Interviewer: The target is the flagellar protein FlgN from Elstera: MTTIKGADMTDFADDDQDRSALAALSFDLREVTELVDRLTAILDEETALIDEGRIAEIEPLQVEKNRLSAAIRQGTGSLEPIIDVLYETEDPDIAADRDDMIDAVLMLKDASEQNERVLRAALRATSRLVSALVHTARNVANEDARAYSAGGSVVKNMPGGPNGSFDQTL

The starting minibinder is: MSEEEVEEKLFKEFLEFVKRKREEYKKKYGDDAESYFFGPNTSGLLQIIYEFAKEKIEELAKKR

Predicted complex (target, then binder):
């Protein structure tokens, strides 16, 4: 009962403060749960993008992941001093909110582990992209050199002595 | 051009690309951009390396 009863204000002021504290706690628990659920959704989206090779699309997700992680850390840090009370609560509404938050955190843990596995696999696969970059850069340089040599048409009759005896091809 | 000379040139270009991205992200996302993209977080590293390699491959393909 949140209604103020002026005739018995002393008794109801204590009950109103208790109800206000429980309502504030419920709000805090639900707020953390919502943040955790949003981070889970962001991680699942990042995982899907990486699985599909759409790496360029993850930039805004980096920002949101870090903002949500910081907000979750702040919210859970605010709950840490009362963790024993939360664990042992007899209030059924608070217990339900606590259990929902725990479930959300467990789901976040699973999403984070899957995301990390995909990230590690993608980093290993990125070596192929770097190799393609190196090969493409070398092919462009070699084609320029061959075009210049083909213009000269006499590369087969290279001047000078044996190259293997004293030059950088040593 | 030797393979080592190509790799050294690409590495220098990568460092310059990273410098440009730090400035871009700071302008776009503010002072916290450093931790978002350039911390020890593997998805930030993946993103930066991928973007550099893609940009360079596309530039070289246009020259062919």
């Amino acid at each position: 009962m949140t209604t103020i009863k002026g005739a018995d204000m002393t008794d109801f002021a204590d009950d109103d403060q208790d109800r206000s504290a429980l309502a504030a706690l419920s709000f805090d628990l639900r707020e953390v749960t919502e943040l955790v659920d949003r981070l889970t959704a962001i991680l699942d989206e990042e995982t899907a993008l990486i699985d599909e090779g759409r790496i360029a699309e993850i930039e805004p997700l980096q920002v949101e992941k870090n903002r949500l992680s910081a907000a979750i850390r702040q919210g859970t840090g605010s709950l840490e001093p009362i963790i024993d009370v939360l664990y042992e609560t007899e209030d059924p509404d608070i217990a339900a909110d606590r259990d929902d938050m725990i479930d959300a955190v467990l789901m976040l843990k699973d999403a984070s582990e899957q995301n990390e596995r995909v990230l590690r696999a993608a980093l290993r696969a990125t070596s192929r992209l770097v190799s393609a970059l190196v090969h493409t850069a070398r092919n462009v340089a070699n084609e320029d050199a061959r075009a210049y040599s083909a213009g000269g048409s006499v590369v087969k009759n290279m001047p000078g002595g044996p190259n293997g005896s004293f030059d950088q091809t040593l | 051009m030797s393979e080592e000379e190509v790799e050294e040139k690409l590495f220098k270009e990568f460092l310059e690309f990273v410098k440009r991205k730090r400035e871009e992200y700071k302008k776009k996302y503010g002072d916290d951009a450093e931790s978002y993209f350039f911390g020890p977080n593997t998805s930030g590293l993946l993103q930066i390396i991928y973007e550099f390699a893609k940009e360079k491959i596309e530039e070289l393909a246009k020259k062919r």

Designer: The structures and effects described here are computed predictions, plausible but unverified by measurement.

Interviewer: How does the binder mutation Y36F affect the thermodynamic favourability of binding?

Designer: It is predicted to be about the same, so the starting design remains the baseline. Either ring rests against the target's V63 and N66, which suggests that the tyrosine hydroxyl adds little here.

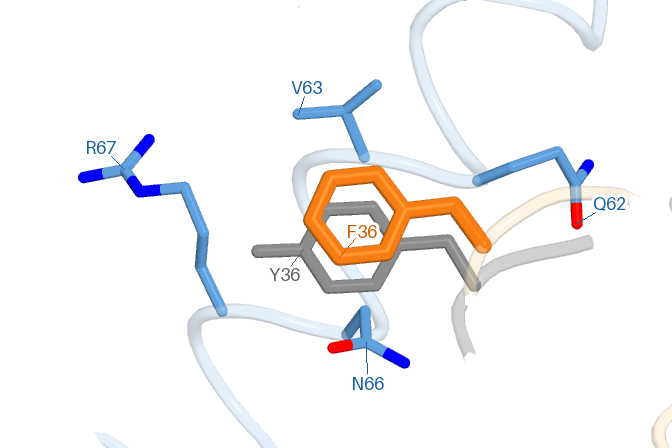
Y36F beside target Q62, V63, N66 and R67, with the old side chain gray, the new one orange and target residues blue. Only one of the repeated predictions is pictured each time, with dashes for its possible hydrogen bonds; some don't hold up in repeat predictions, and the text doesn't count them.

Interviewer: How should a design with L10Y and F37S rank against the baseline?

Designer: Below it in predicted binding. In the baseline, binder L10 lies against target L133 and V134, while binder F37 covers target E59, Q62 and V63. The mutant cannot be placed reliably. Crowding one hydrophobic contact or stripping the other could be responsible, but the two effects cannot be separated.

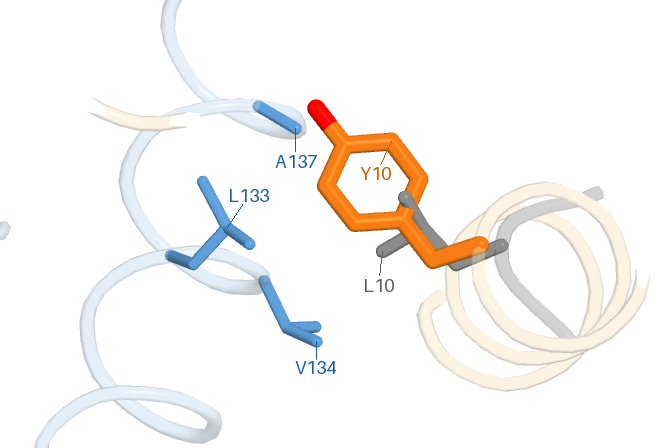
L10Y with target L133, V134 and A137.

Interviewer: What is the expected binding outcome of Y50N?

Designer: Likely improved, and this becomes the baseline. The tyrosine, on the binder's third helix, leans on target I55 and L129. Asparagine keeps the I55 contact and forms a hydrogen bond with target T126, so a small polar group may suit this spot better than a bulky ring. Hydrogen bonds also appear from binder Y25 to target E59 and from binder N41 to target Q62.

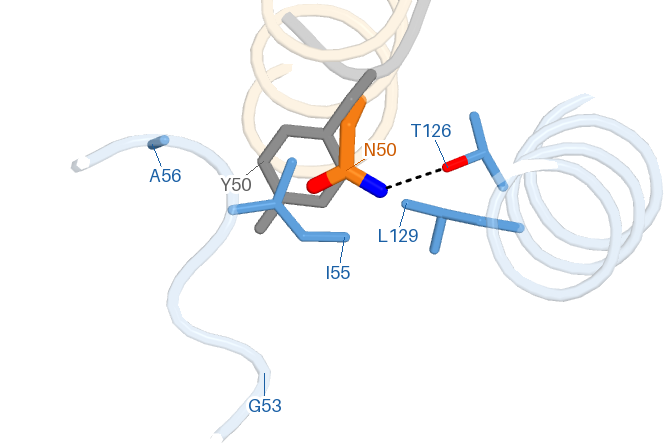
Y50N among target I55, T126 and L129.

Interviewer: Is a design with F37Y and Q47W worth synthesizing for tighter binding?

Designer: No, it is predicted to bind far worse. Binder F37 and Q47 both meet target E59, and Q47 also touches target I55 and I58. Both replacements are larger and might crowd this shared patch, though the mutant has no dependable bound arrangement to confirm that.

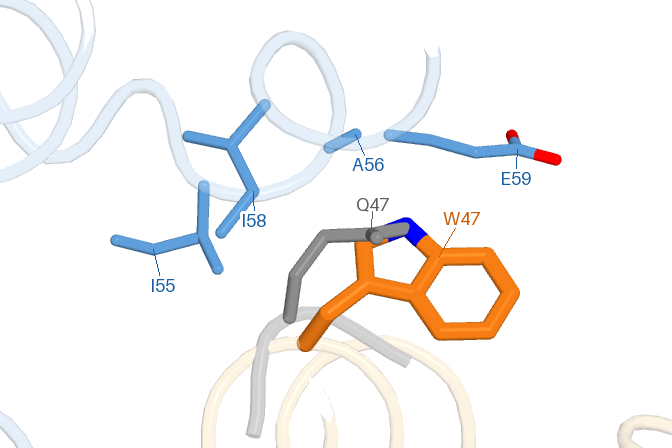
Q47W beside target I55, A56, I58 and E59.

Interviewer: What happens to the favourability of binding with M1N?

Designer: It drops sharply in the prediction. The methionine at the binder's tip only grazes target A141, and asparagine makes no lasting contact. Some distant contacts shift, including loss of the hydrogen bond from binder Y25 to target E59, but the local contacts do not explain so large an effect.

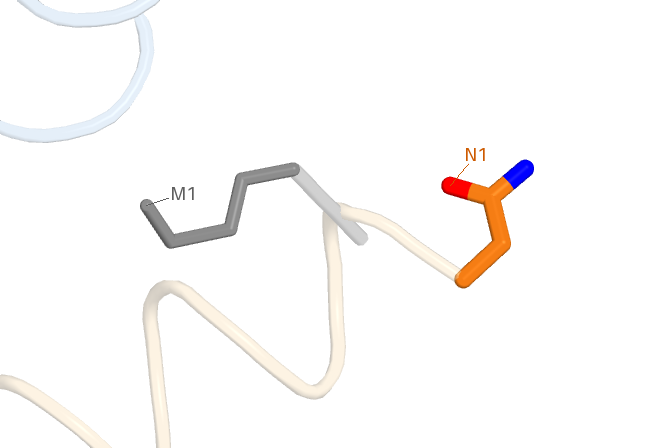
M1N, with the old binder laid onto the new pose and no target residue near enough to draw.

Interviewer: Where does I57V rank against the baseline?

Designer: Far below it in modelled binding. From the binder's third helix, isoleucine reaches target L129, A132 and L133. Valine, one carbon smaller, keeps only L133. This hydrophobic patch appears to need a side chain with more reach.

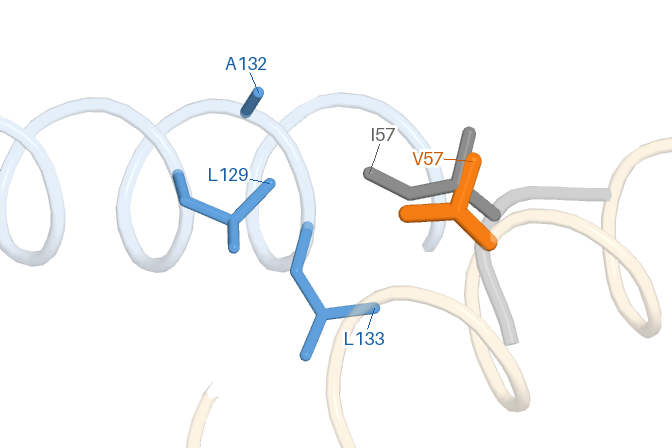
I57V facing target L129, A132 and L133.

Interviewer: What should I expect from L60V?

Designer: Binding is expected to be badly impaired. Near the end of the same binder helix, leucine contacts target T136 and A137, whereas valine reaches only T136. Its shorter side chain probably covers the surface less well, and branching next to the backbone also makes valine less suited to a helix.

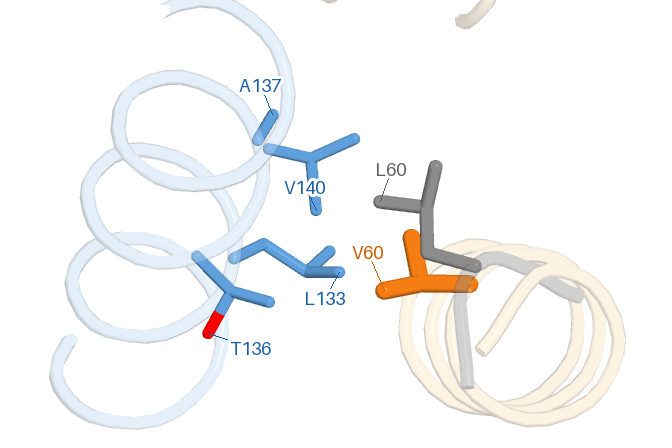
L60V with target L133, T136, A137 and V140.

Interviewer: Would F37Y alone be worth making?

Designer: No, its predicted binding is much weaker. The phenylalanine on the binder's second helix sits against target E59, Q62 and V63, and with tyrosine no trustworthy complex emerges. The only addition is a hydroxyl, so I infer that the site lacks room or a suitable partner for it.

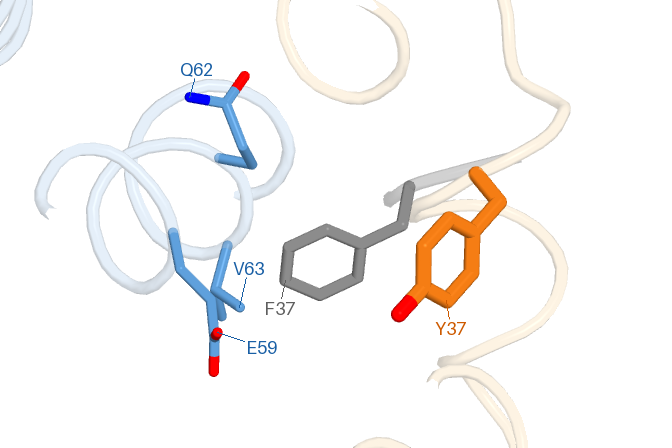
F37Y laid onto the earlier design's pose, beside target E59, Q62 and V63.

Interviewer: How do L46M and L60K together affect the favourability of binding?

Designer: It is predicted to fall steeply. Binder L46 normally nestles against target A122, L123 and T126, and binder L60 against target T136 and A137. The mutant's placement is uncertain. Methionine is more flexible than leucine, and lysine brings charge to a largely nonpolar patch, so either could contribute.

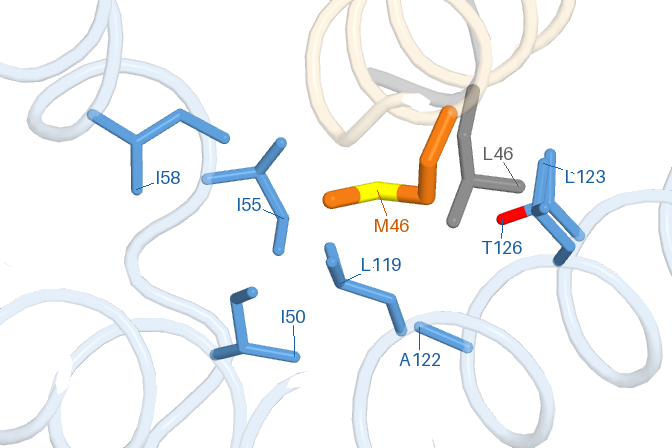
L46M amid target I55, L119, A122, L123 and T126.

Interviewer: How does a design with I57M and A61K rank?

Designer: Above the baseline in predicted binding, so both mutations carry forward. Methionine keeps target A132 and L133 and trades L129 for T136, which fits the idea that reach matters here. Binder position 61 has no stable target contact as either alanine or lysine. The contacts hint at methionine, but neither mutation is tested alone, so the gain belongs to the pair.

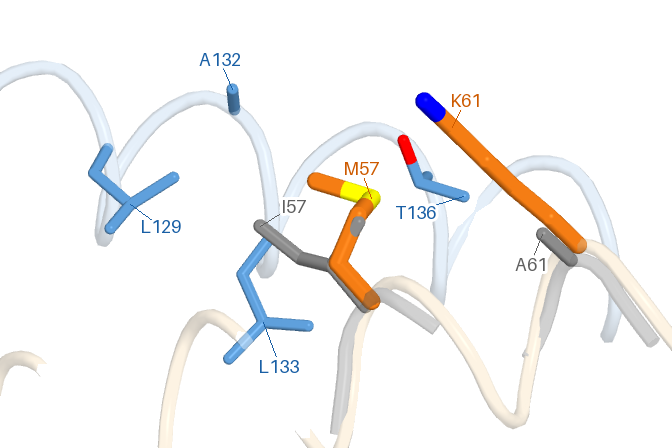
I57M and A61K with target L129, A132, L133 and T136.

Interviewer: What is the expected outcome of Y36I?

Designer: Binding is predicted to improve, making this the baseline. Isoleucine holds on to target V63 and N66 and adds Q62. Since phenylalanine is about equal to tyrosine here, a branched aliphatic shape may simply fit better than a flat ring. Elsewhere, binder E3 gains a salt bridge with target R138 and binder L60 reaches target V140, although binder S43 loses its hydrogen bond to target Q62.

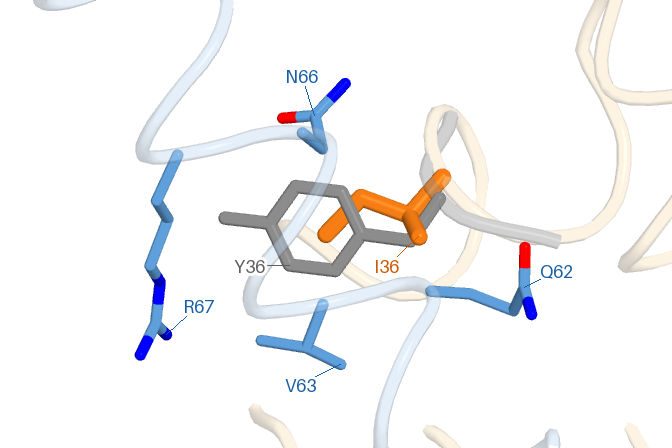
Y36I next to target Q62, V63, N66 and R67.

Interviewer: If I want tighter binding, should I synthesize N41T?

Designer: No, it is expected to bind worse. The asparagine, in the loop before the binder's third helix, forms a hydrogen bond with target Q62. Threonine makes no consistent contact, perhaps because its hydroxyl cannot reach as far as the amide. Binder S43 regains its bond to that glutamine, apparently without making up the loss.

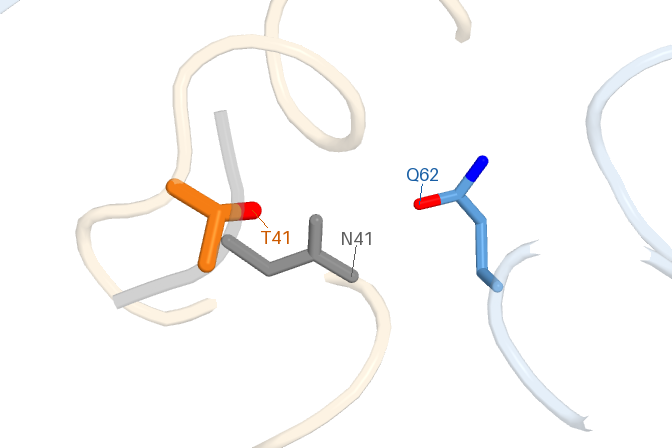
N41T near target Q62.

Interviewer: How does the favourability of binding respond to L46R?

Designer: The prediction has it going down a long way. Leucine fits against target A122, L123 and T126, while arginine merely brushes target L119 and L123. A charged group is costly to bury, which probably makes arginine a poor match for this mostly hydrophobic surface.

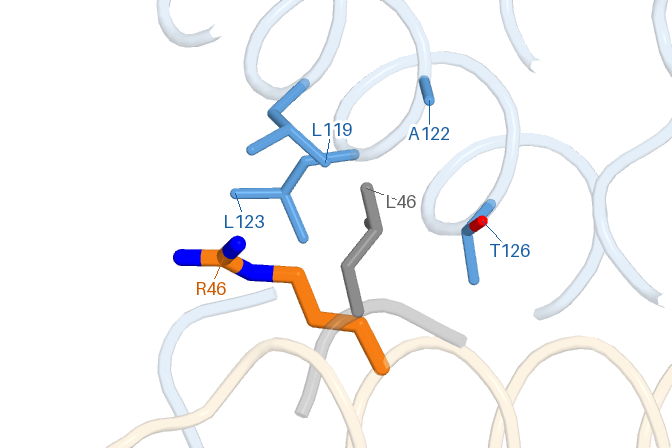
L46R facing target L119, A122, L123 and T126.

Interviewer: Where would you place V6L relative to the baseline?

Designer: Far below it for predicted binding. On the binder's first helix, both valine and leucine touch target A137 and R138, so the local contacts offer no explanation. Farther away, binder K54 loses target L129 and binder L60 loses target V140. The extra bulk might alter how the third helix settles.

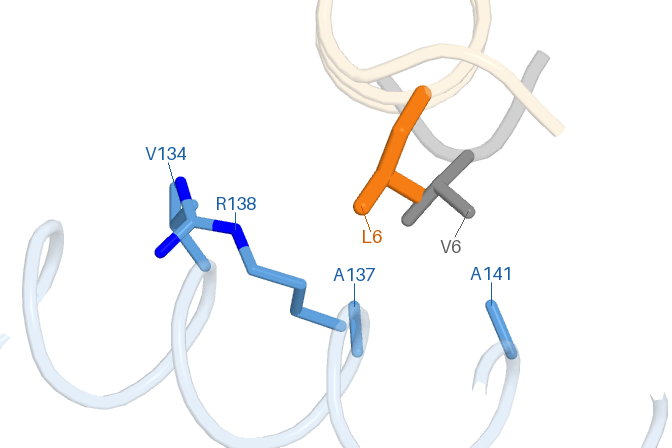
V6L beside target V134, A137, R138 and A141.

Interviewer: What binding outcome do you expect from F37S with S43T?

Designer: Likely much impaired. Serine gives up the phenylalanine's contacts with target E59, Q62 and V63. At binder position 43, threonine keeps the hydrogen bonds to target E46 and K65, adds one to Q62 and touches L119. Losing the ring plausibly outweighs those additions, but the effect of S43T alone is unknown.

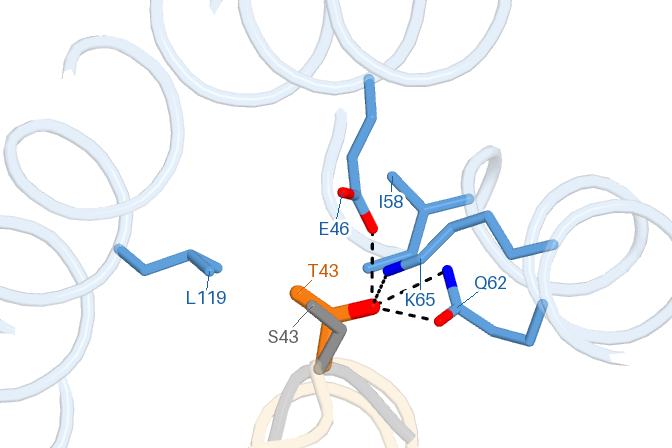
S43T among target E46, Q62, K65 and L119.

Interviewer: Is the combination of E24D and L60D worth making?

Designer: No, its computed binding is far poorer. Shortening binder E24 removes a close approach to the like-charged target E59, which in principle should help. However, aspartate at binder position 60 only skims target L133 and T136, where leucine covers T136, A137 and V140. Lost hydrophobic contact would agree with L60V, though this pair does not isolate the cause.

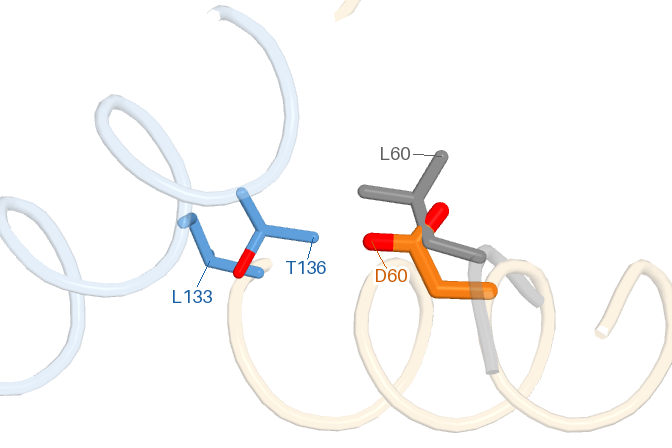
L60D near target L133 and T136, with the old binder laid onto the new pose.

Interviewer: What does E51V do to the favourability of binding?

Designer: It goes up in the prediction, and the mutation joins the baseline. The glutamate on the binder's third helix sits near target E59, putting two negative charges together. Valine removes that pairing and rests on target A56. Reduced repulsion and the new nonpolar contact may both help.

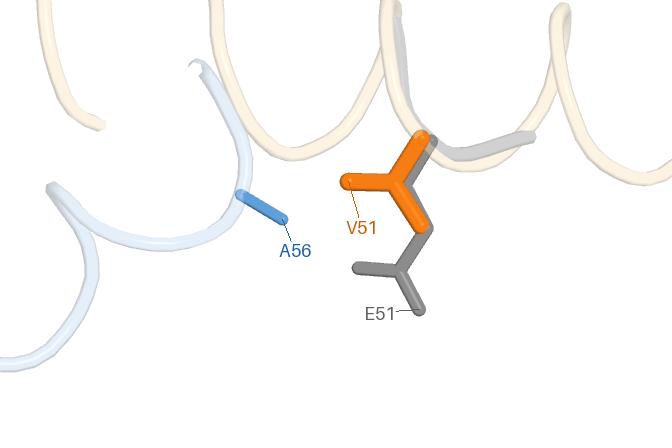
E51V beside target A56.

Interviewer: How should F37M rank against the baseline?

Designer: Below it in expected binding. Methionine finds no steady hold where phenylalanine contacts target E59, Q62 and V63. Its neighbours adjust: binder S35 gains a hydrogen bond to target N66, while binder N41 loses its bond to target Q62. Hydrophobicity alone seems insufficient, and the ring's rigid, flat shape probably matters.

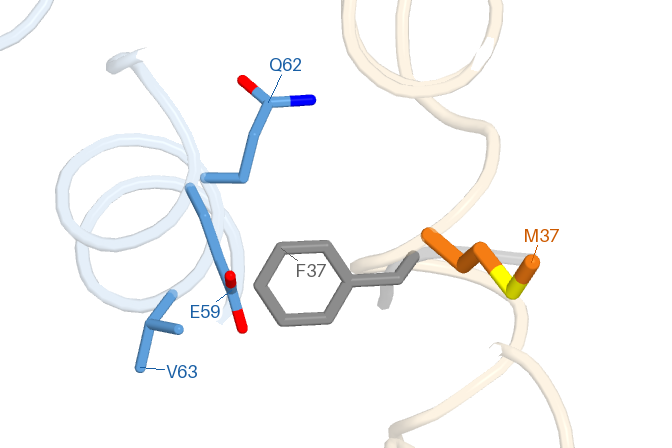
F37M with target E59, Q62 and V63.

Interviewer: Which design comes out best overall?

Designer: The one carrying Y36I, Y50N, E51V, I57M and A61K. It is predicted to bind far better than the starting design, with a confidently modelled interface. Its sequence is: MSEEEVEEKLFKEFLEFVKRKREEYKKKYGDDAESIFFGPNTSGLLQIINVFAKEKMEELKKKR

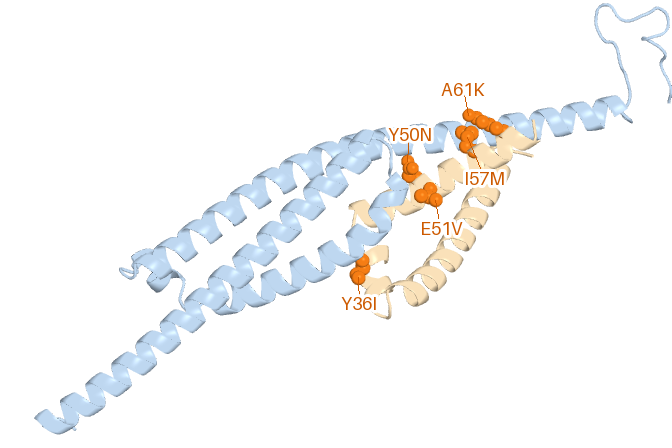
The whole final complex, with the target pale blue, the binder pale orange and side chains that differ from the start as orange spheres.

Interviewer: What does this target want from a binder?

Designer: The predictions favour nonpolar side chains of well-matched size along the target helix from A122 to A137. On the binder, that means leucine at 10, 46 and 60, valine at 6, and enough reach at 57, where methionine does well in combination with A61K. Within that stretch, asparagine at binder position 50 offers target T126 a hydrogen bond.

Around target E59, Q62 and V63, they favour phenylalanine at binder position 37, isoleucine at 36 and asparagine at 41, with valine at 51 against target A56. Polar partners complete the modelled interface: binder Y25, K28 and Y29 engage target E59, and binder S43 bonds to target E46 and K65.

The predictions argue against replacing binder F37, even with tyrosine, shortening positions 57 or 60 to valine, or enlarging position 6 to leucine. They also disfavour charge at binder position 46, probably at 60 too, and an acid at 51 facing target E59. M1N fares badly for no clear reason, so a binder residue with little contact is not necessarily free to change.